Editing a minibinder against a Drosophila RRM protein

The target was an RNA recognition motif (RRM) domain-containing protein from the melanogaster subgroup, possibly just one domain of it. Its sequence was: MPVNNISGIKLSSGPTHLRSRILVRNLPTCTRHELARLCIPFGEILGSLVLGNHGFIQFARESDAKTAIQILDQSIFKSKLILVSSASFRSLRENNITFGPAGGA

The site spanned the target's β-strands and neighbouring loops and helices. The binder, 67 residues forming two helices joined by a loop, started as: MSQERINAYKRMYREYKRALDAFKSGEYAKFVNEPFSPEEIASHISWLEEFLADMEEGIAELEAEAQ

On the target's strands lay Arg21, Ser48, Leu49, Leu51 and Phe56, while its helices supplied Arg32, Phe89, Leu92 and Arg93, and a loop added Asn96 through Pro101. All structures and binding effects here were computed, and none was measured. Each candidate was made from, and compared with, the best design so far, called the working design.

The first candidate carried p.Trp47Phe in helix 2. The tryptophan lay against target Arg21, Leu46, Gly47 and Gln58, its backbone hydrogen-bonded to Arg21. The candidate ranked worse. Phenylalanine kept only the Arg21 interactions, suggesting that the smaller ring covered too little of this surface.

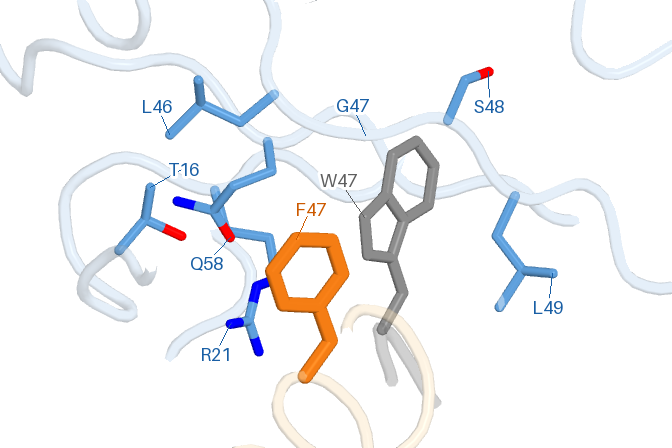
The p.Trp47Phe edit, old side chain gray and new orange, with target residues including Arg21, Gly47 and Gln58 in blue. Here and below, any dashes link polar atoms that lie close in one sampled model; only those that persist from model to model count as bonds in the text.

Next, p.Glu34Gln was paired with p.Leu62Val. The loop glutamate touched target Thr31 and held Arg32 by a salt bridge and a hydrogen bond to its backbone; the helix 2 leucine met target Phe89 and Arg93. The pair was predicted to be neutral and was not kept. Glutamine hydrogen-bonded to target His33 instead, perhaps offsetting the loss, while valine retained the leucine's partners.

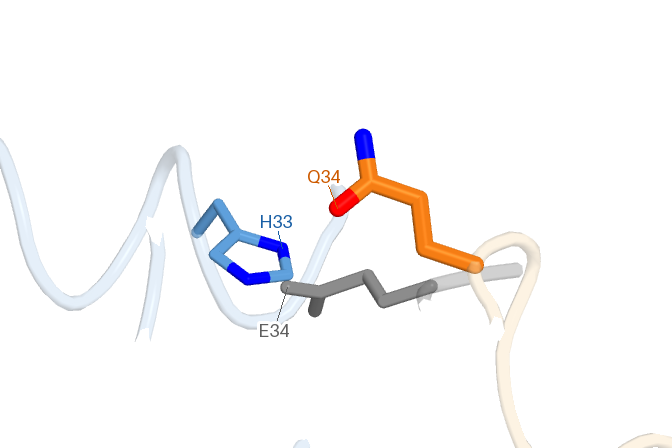
The p.Glu34Gln edit near target His33, with the old binder laid onto the new pose.

In helix 1, p.Tyr9Val replaced a tyrosine that rested on target Phe89 and Thr98 and hydrogen-bonded to the Leu92 backbone. The predicted effect was strongly negative. No reliable pose emerged, so it is only an inference that short, branched valine could not fill the ring's space.

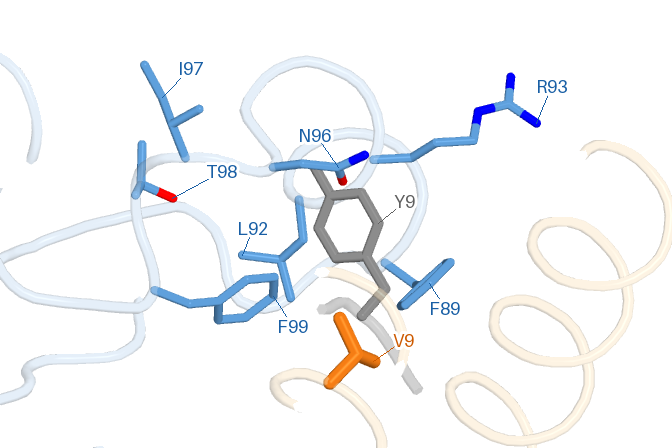
The p.Tyr9Val edit with target Phe89, Leu92 and Thr98.

Another candidate combined p.Arg11Glu, at a helix 1 position with no lasting target contact, and p.Gly58Ala, where helix 2 grazed target Phe89. It ranked worse, and its placement on the target was uncertain. Neither the charge reversal nor the added methyl could be singled out.

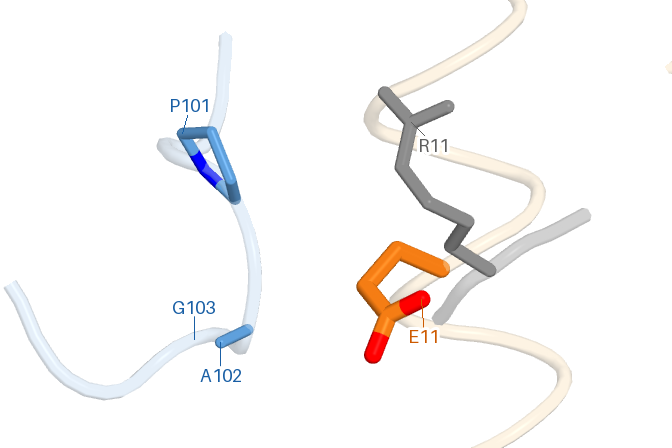
The p.Arg11Glu edit with target Pro101, Ala102 and Gly103.

The edits p.Lys30Asp, in the loop, and p.Ala66Leu, near the end of helix 2, changed residues that made no consistent contact with the target. Together they were predicted to be beneficial, and both entered the working design. Neither new side chain engaged the target. Elsewhere, binder Met12 gained target Ile97 and binder Glu15 reached target Gly100 and Ala102, while binder Tyr9 lost its hydrogen bond and binder Tyr16 left target Phe99. The benefit was presumably indirect; the contacts did not reveal its source.

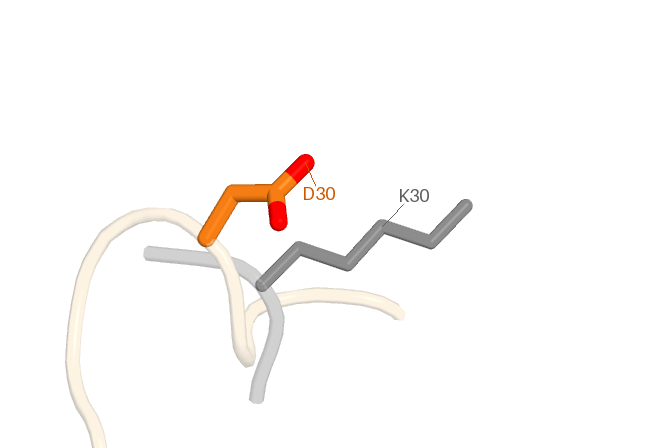
The p.Lys30Asp edit, with no target residue close enough to draw.

In helix 2, p.His44Tyr replaced a histidine lying against target Leu49. This candidate was predicted to bind more tightly and became the working design. Tyrosine kept that contact, leaned on target Ser48 and hydrogen-bonded to its backbone, while binder Trp47 gained target Phe56. The longer, hydroxyl-tipped ring probably suited a strand offering both a hydrophobic side chain and an available backbone partner.

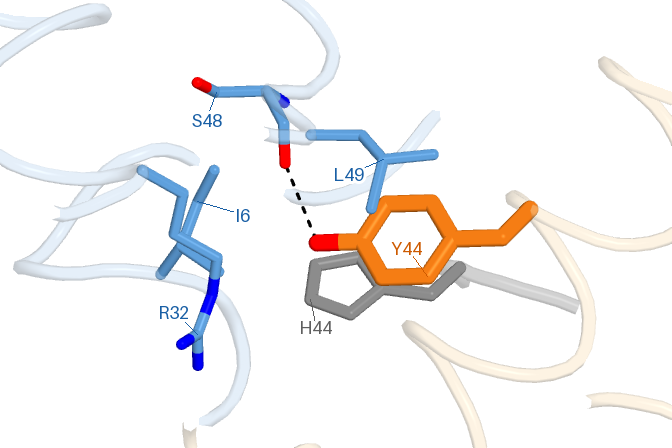
The p.His44Tyr edit with target Ser48 and Leu49.

Then came p.Glu40Val with p.Ser46Gln, both in helix 2. The glutamate touched target Ile6 and formed a salt bridge with Arg32; the serine had no regular partner. The predicted effect was negative. Valine only brushed target Asn4, and glutamine target Thr16. The lost salt bridge was a plausible cause, though this pair alone could not establish it.

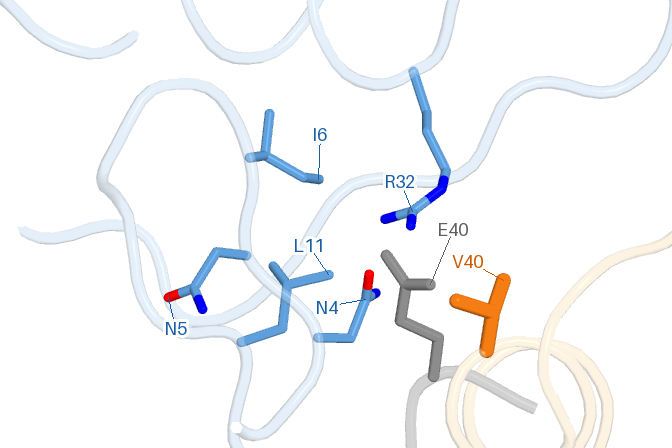
The p.Glu40Val edit with target Asn4, Ile6 and Arg32.

The next candidate joined p.Ala8Gly to p.Trp47Phe. The helix 1 alanine sat against target Thr98, and the tryptophan now spanned target Arg21, Gly47, Ser48, Leu49, Phe56 and Gln58. It ranked far worse. Glycine scarcely reached the target, and phenylalanine retained only packing with target Arg21 and Phe56. Both edits removed interface surface, and glycine may also have loosened the helix.

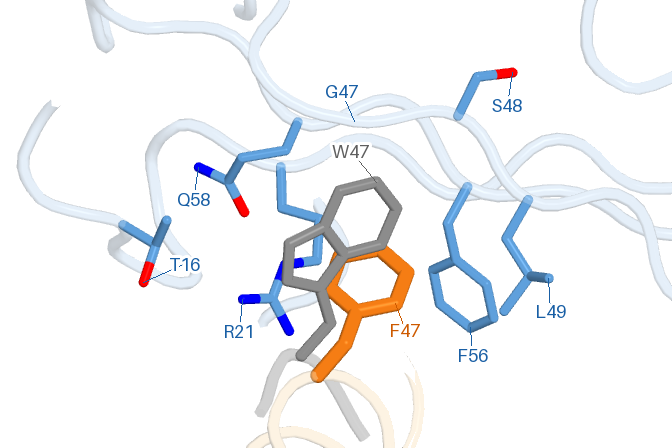
The p.Trp47Phe edit with target Arg21, Phe56 and Gln58.

On its own, p.Trp47Phe was then applied to that same broadly engaged tryptophan. It was predicted to be strongly deleterious. The new ring touched target Leu11, Arg21, Leu49 and Phe56 but lost Gly47, Ser48, Gln58 and the hydrogen bond to Arg21. This edit alone thus sufficed for a large penalty, probably because the strands favored the indole's breadth.

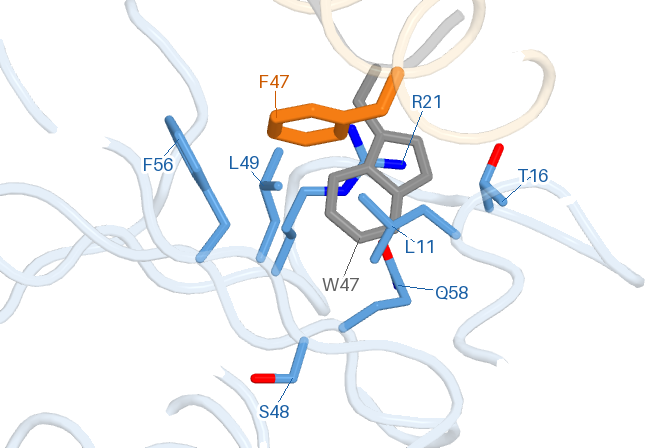
The p.Trp47Phe edit with target Leu11, Arg21, Leu49 and Phe56.

With p.Glu39Asp, a helix 2 glutamate resting on target Leu11 was shortened. The ranking was essentially unchanged, and the working design stayed. Aspartate no longer reached the leucine, so that contact appeared dispensable.

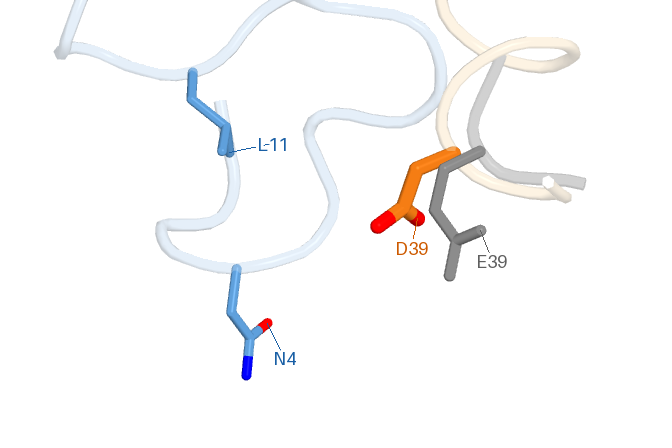
The p.Glu39Asp edit with target Asn4 and Leu11.

A single edit, p.Glu40Val, removed the glutamate that met target Ile6 and Arg32. The candidate was predicted to bind much more weakly. Valine found no stable partner, and binder Phe23 and Glu34 lost target Leu49 and Thr31, respectively. The salt bridge may therefore have steadied neighbouring contacts too.

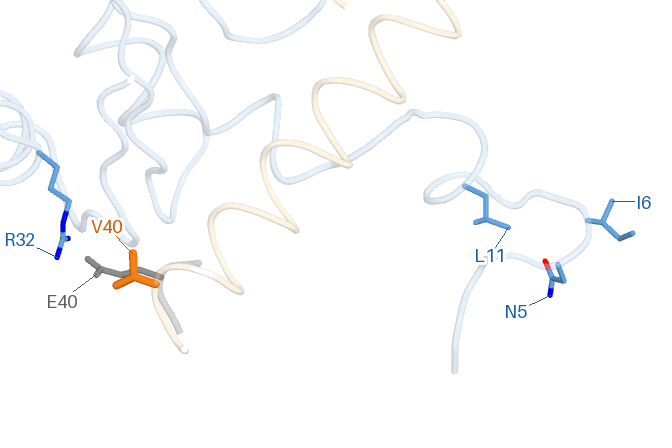
The p.Glu40Val edit with target Ile6, Leu11 and Arg32.

Next, p.Ser46Gln accompanied p.Trp47Phe, changing the unengaged serine and the tryptophan lying across the target's strands. The combination ranked far worse. Glutamine just grazed target Leu11, and phenylalanine made the same reduced contacts as it had alone in this working design. A new hydrogen bond from binder Glu40 to target Ser7 evidently did not compensate.

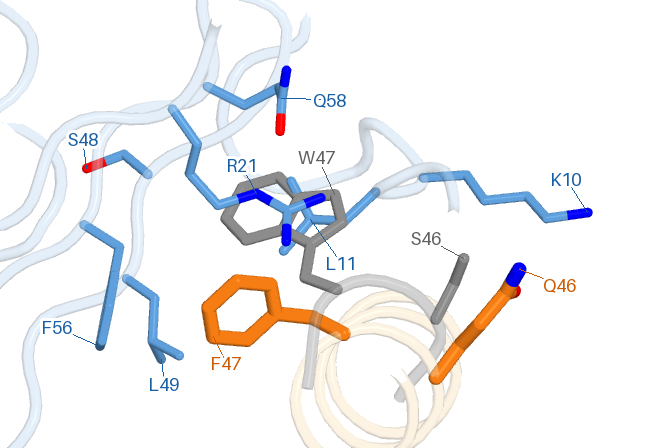
The p.Trp47Phe and p.Ser46Gln edits with target Leu11, Arg21, Leu49 and Phe56.

The edit p.Tyr44Met exchanged the ring on target Ser48 and Leu49 for a flexible hydrophobic chain. Its predicted effect was large and negative. Methionine kept Leu49 but lost both packing and hydrogen bonding at Ser48. Histidine had also lacked these, supporting the inference that tyrosine's advantage lay in reaching that serine.

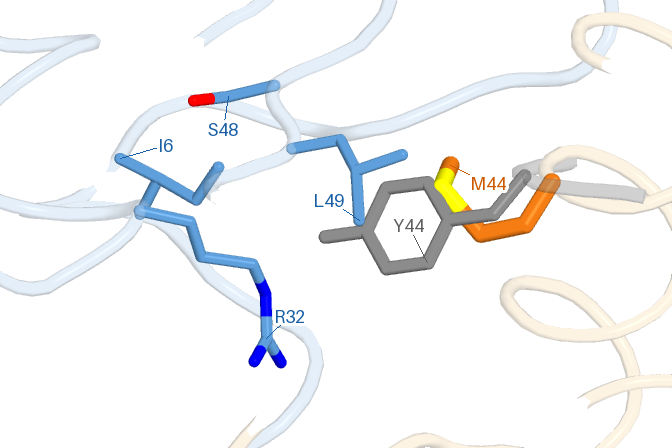
The p.Tyr44Met edit with target Ser48 and Leu49.

With p.Glu40Thr, a small polar residue replaced the glutamate beside target Ile6 and Arg32. This was predicted to be strongly deleterious. Threonine hardly reached the arginine, and binder Glu34 lost packing and its hydrogen bond there. Taken with valine, this suggested that the position needed glutamate's charge, its length, or both.

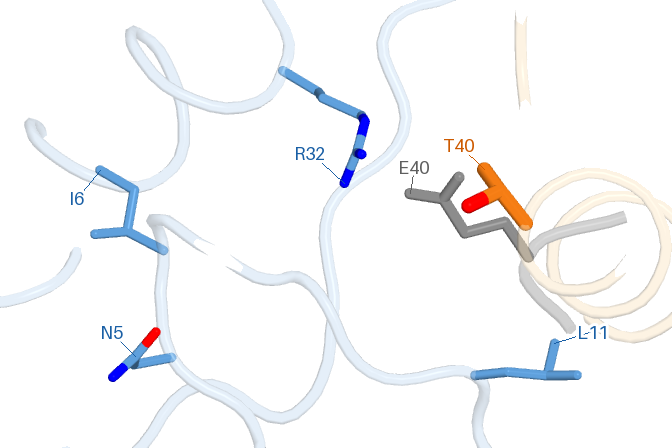
The p.Glu40Thr edit with target Ile6 and Arg32.

Two helix 2 acids changed together in p.Asp54Asn and p.Glu65Leu. The aspartate touched target Leu18 and hydrogen-bonded to the Phe89 backbone; the glutamate formed a salt bridge with target Arg93. The candidate ranked far worse. The binder adopted a different pose in which neither new residue held the target. Either acid, or both, may have helped position the helix.

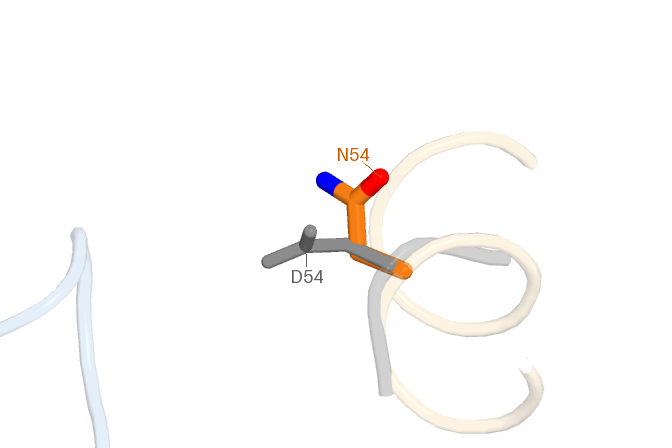
The p.Asp54Asn edit, with the old binder laid onto the new pose and no target residue close enough to draw.

Another pairing was p.Ala19Gly, where helix 1 skimmed target Leu51, and p.Glu39Ile, where helix 2 touched target Leu11. Much weaker binding was predicted. Neither replacement maintained contact, and binder Met12, Glu15 and Tyr16 lost interactions with target Ile97 or Gly100. Since aspartate had given up Leu11 harmlessly, helix destabilization or the lost charge seemed likelier causes, but the edits were not separated.

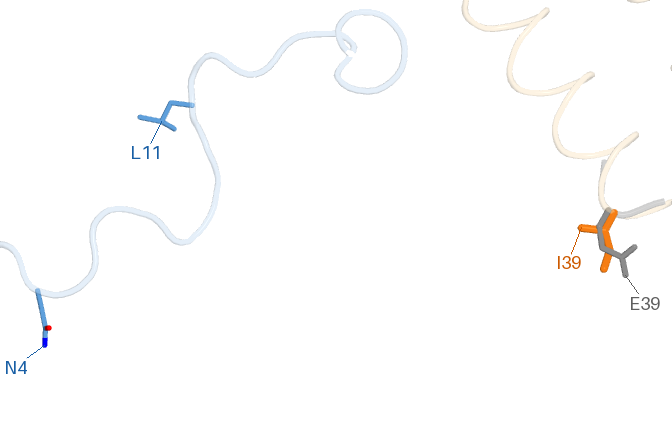
The p.Glu39Ile edit with target Asn4 and Leu11.

At the binder's N-terminus, p.Met1Glu replaced a methionine that lightly touched target Arg93. The edit was predicted to be neutral and was not adopted. Glutamate packed against the arginine and formed a salt bridge, perhaps worth little at a mobile chain end when binder Glu65 already paired with that charge.

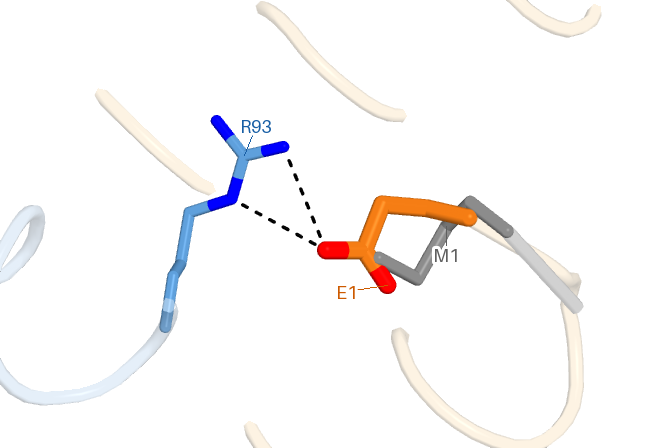
The p.Met1Glu edit with target Arg93.

The edit p.Ala8Tyr enlarged the helix 1 alanine that sat against target Thr98. It ranked far worse. Tyrosine hydrogen-bonded to target Arg25 and met Phe99, but the pose shifted, separating binder Arg5, Tyr9 and Met12 from target Asn96, Thr98 and Leu92, respectively. The ring was probably too bulky for the original fit.

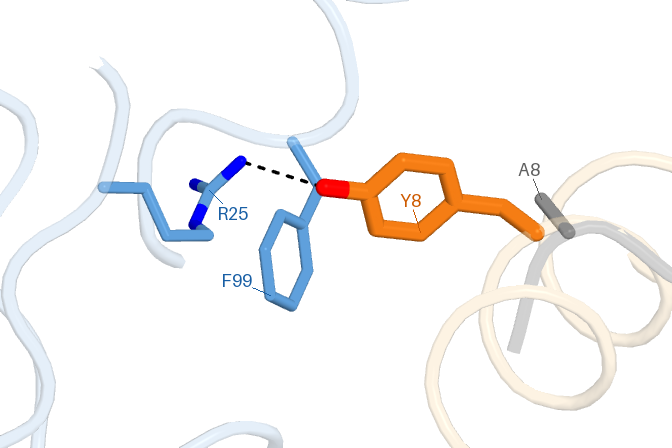
The p.Ala8Tyr edit with target Arg25 and Phe99, the old binder laid onto the new pose.

The best design overall carried p.Lys30Asp, p.His44Tyr and p.Ala66Leu. It ranked far better than the start, with a confidently predicted interface, and its sequence was: MSQERINAYKRMYREYKRALDAFKSGEYADFVNEPFSPEEIASYISWLEEFLADMEEGIAELEAELQ

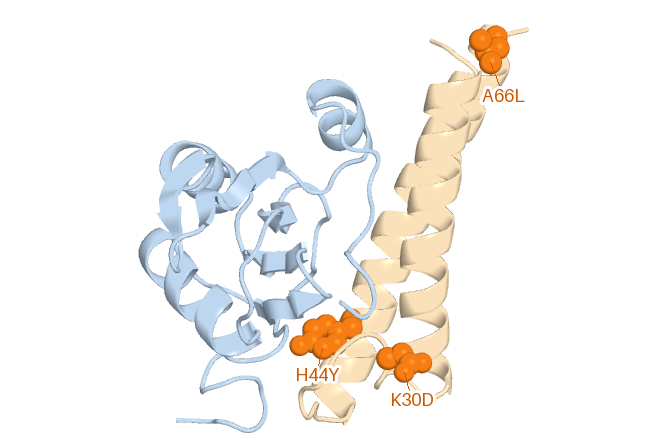
The final complex, target pale blue and binder pale orange, with side chains that differ from the start as orange spheres.

The predictions favored broad aromatics over the target's strands: binder Trp47 across target Arg21, Phe56 and Gln58, and binder Tyr44 on target Leu49, hydrogen-bonded to the Ser48 backbone. They also favored a long acid at binder position 40, facing target Arg32, and keeping binder Asp54 and Glu65, tested only together, by target Phe89 and Arg93. In helix 1, they preferred the Tyr9 ring and a compact Ala8 against target Thr98. Binder Asp30 and Leu66 helped as a pair, without steady target contacts.

The changes to avoid, by these predictions, were shrinking or removing those rings, putting short neutral residues at position 40 and crowding position 8, with glycine in helix 1 also suspect. Acids were not useful everywhere: an extra salt bridge from the binder's N-terminus brought no predicted gain.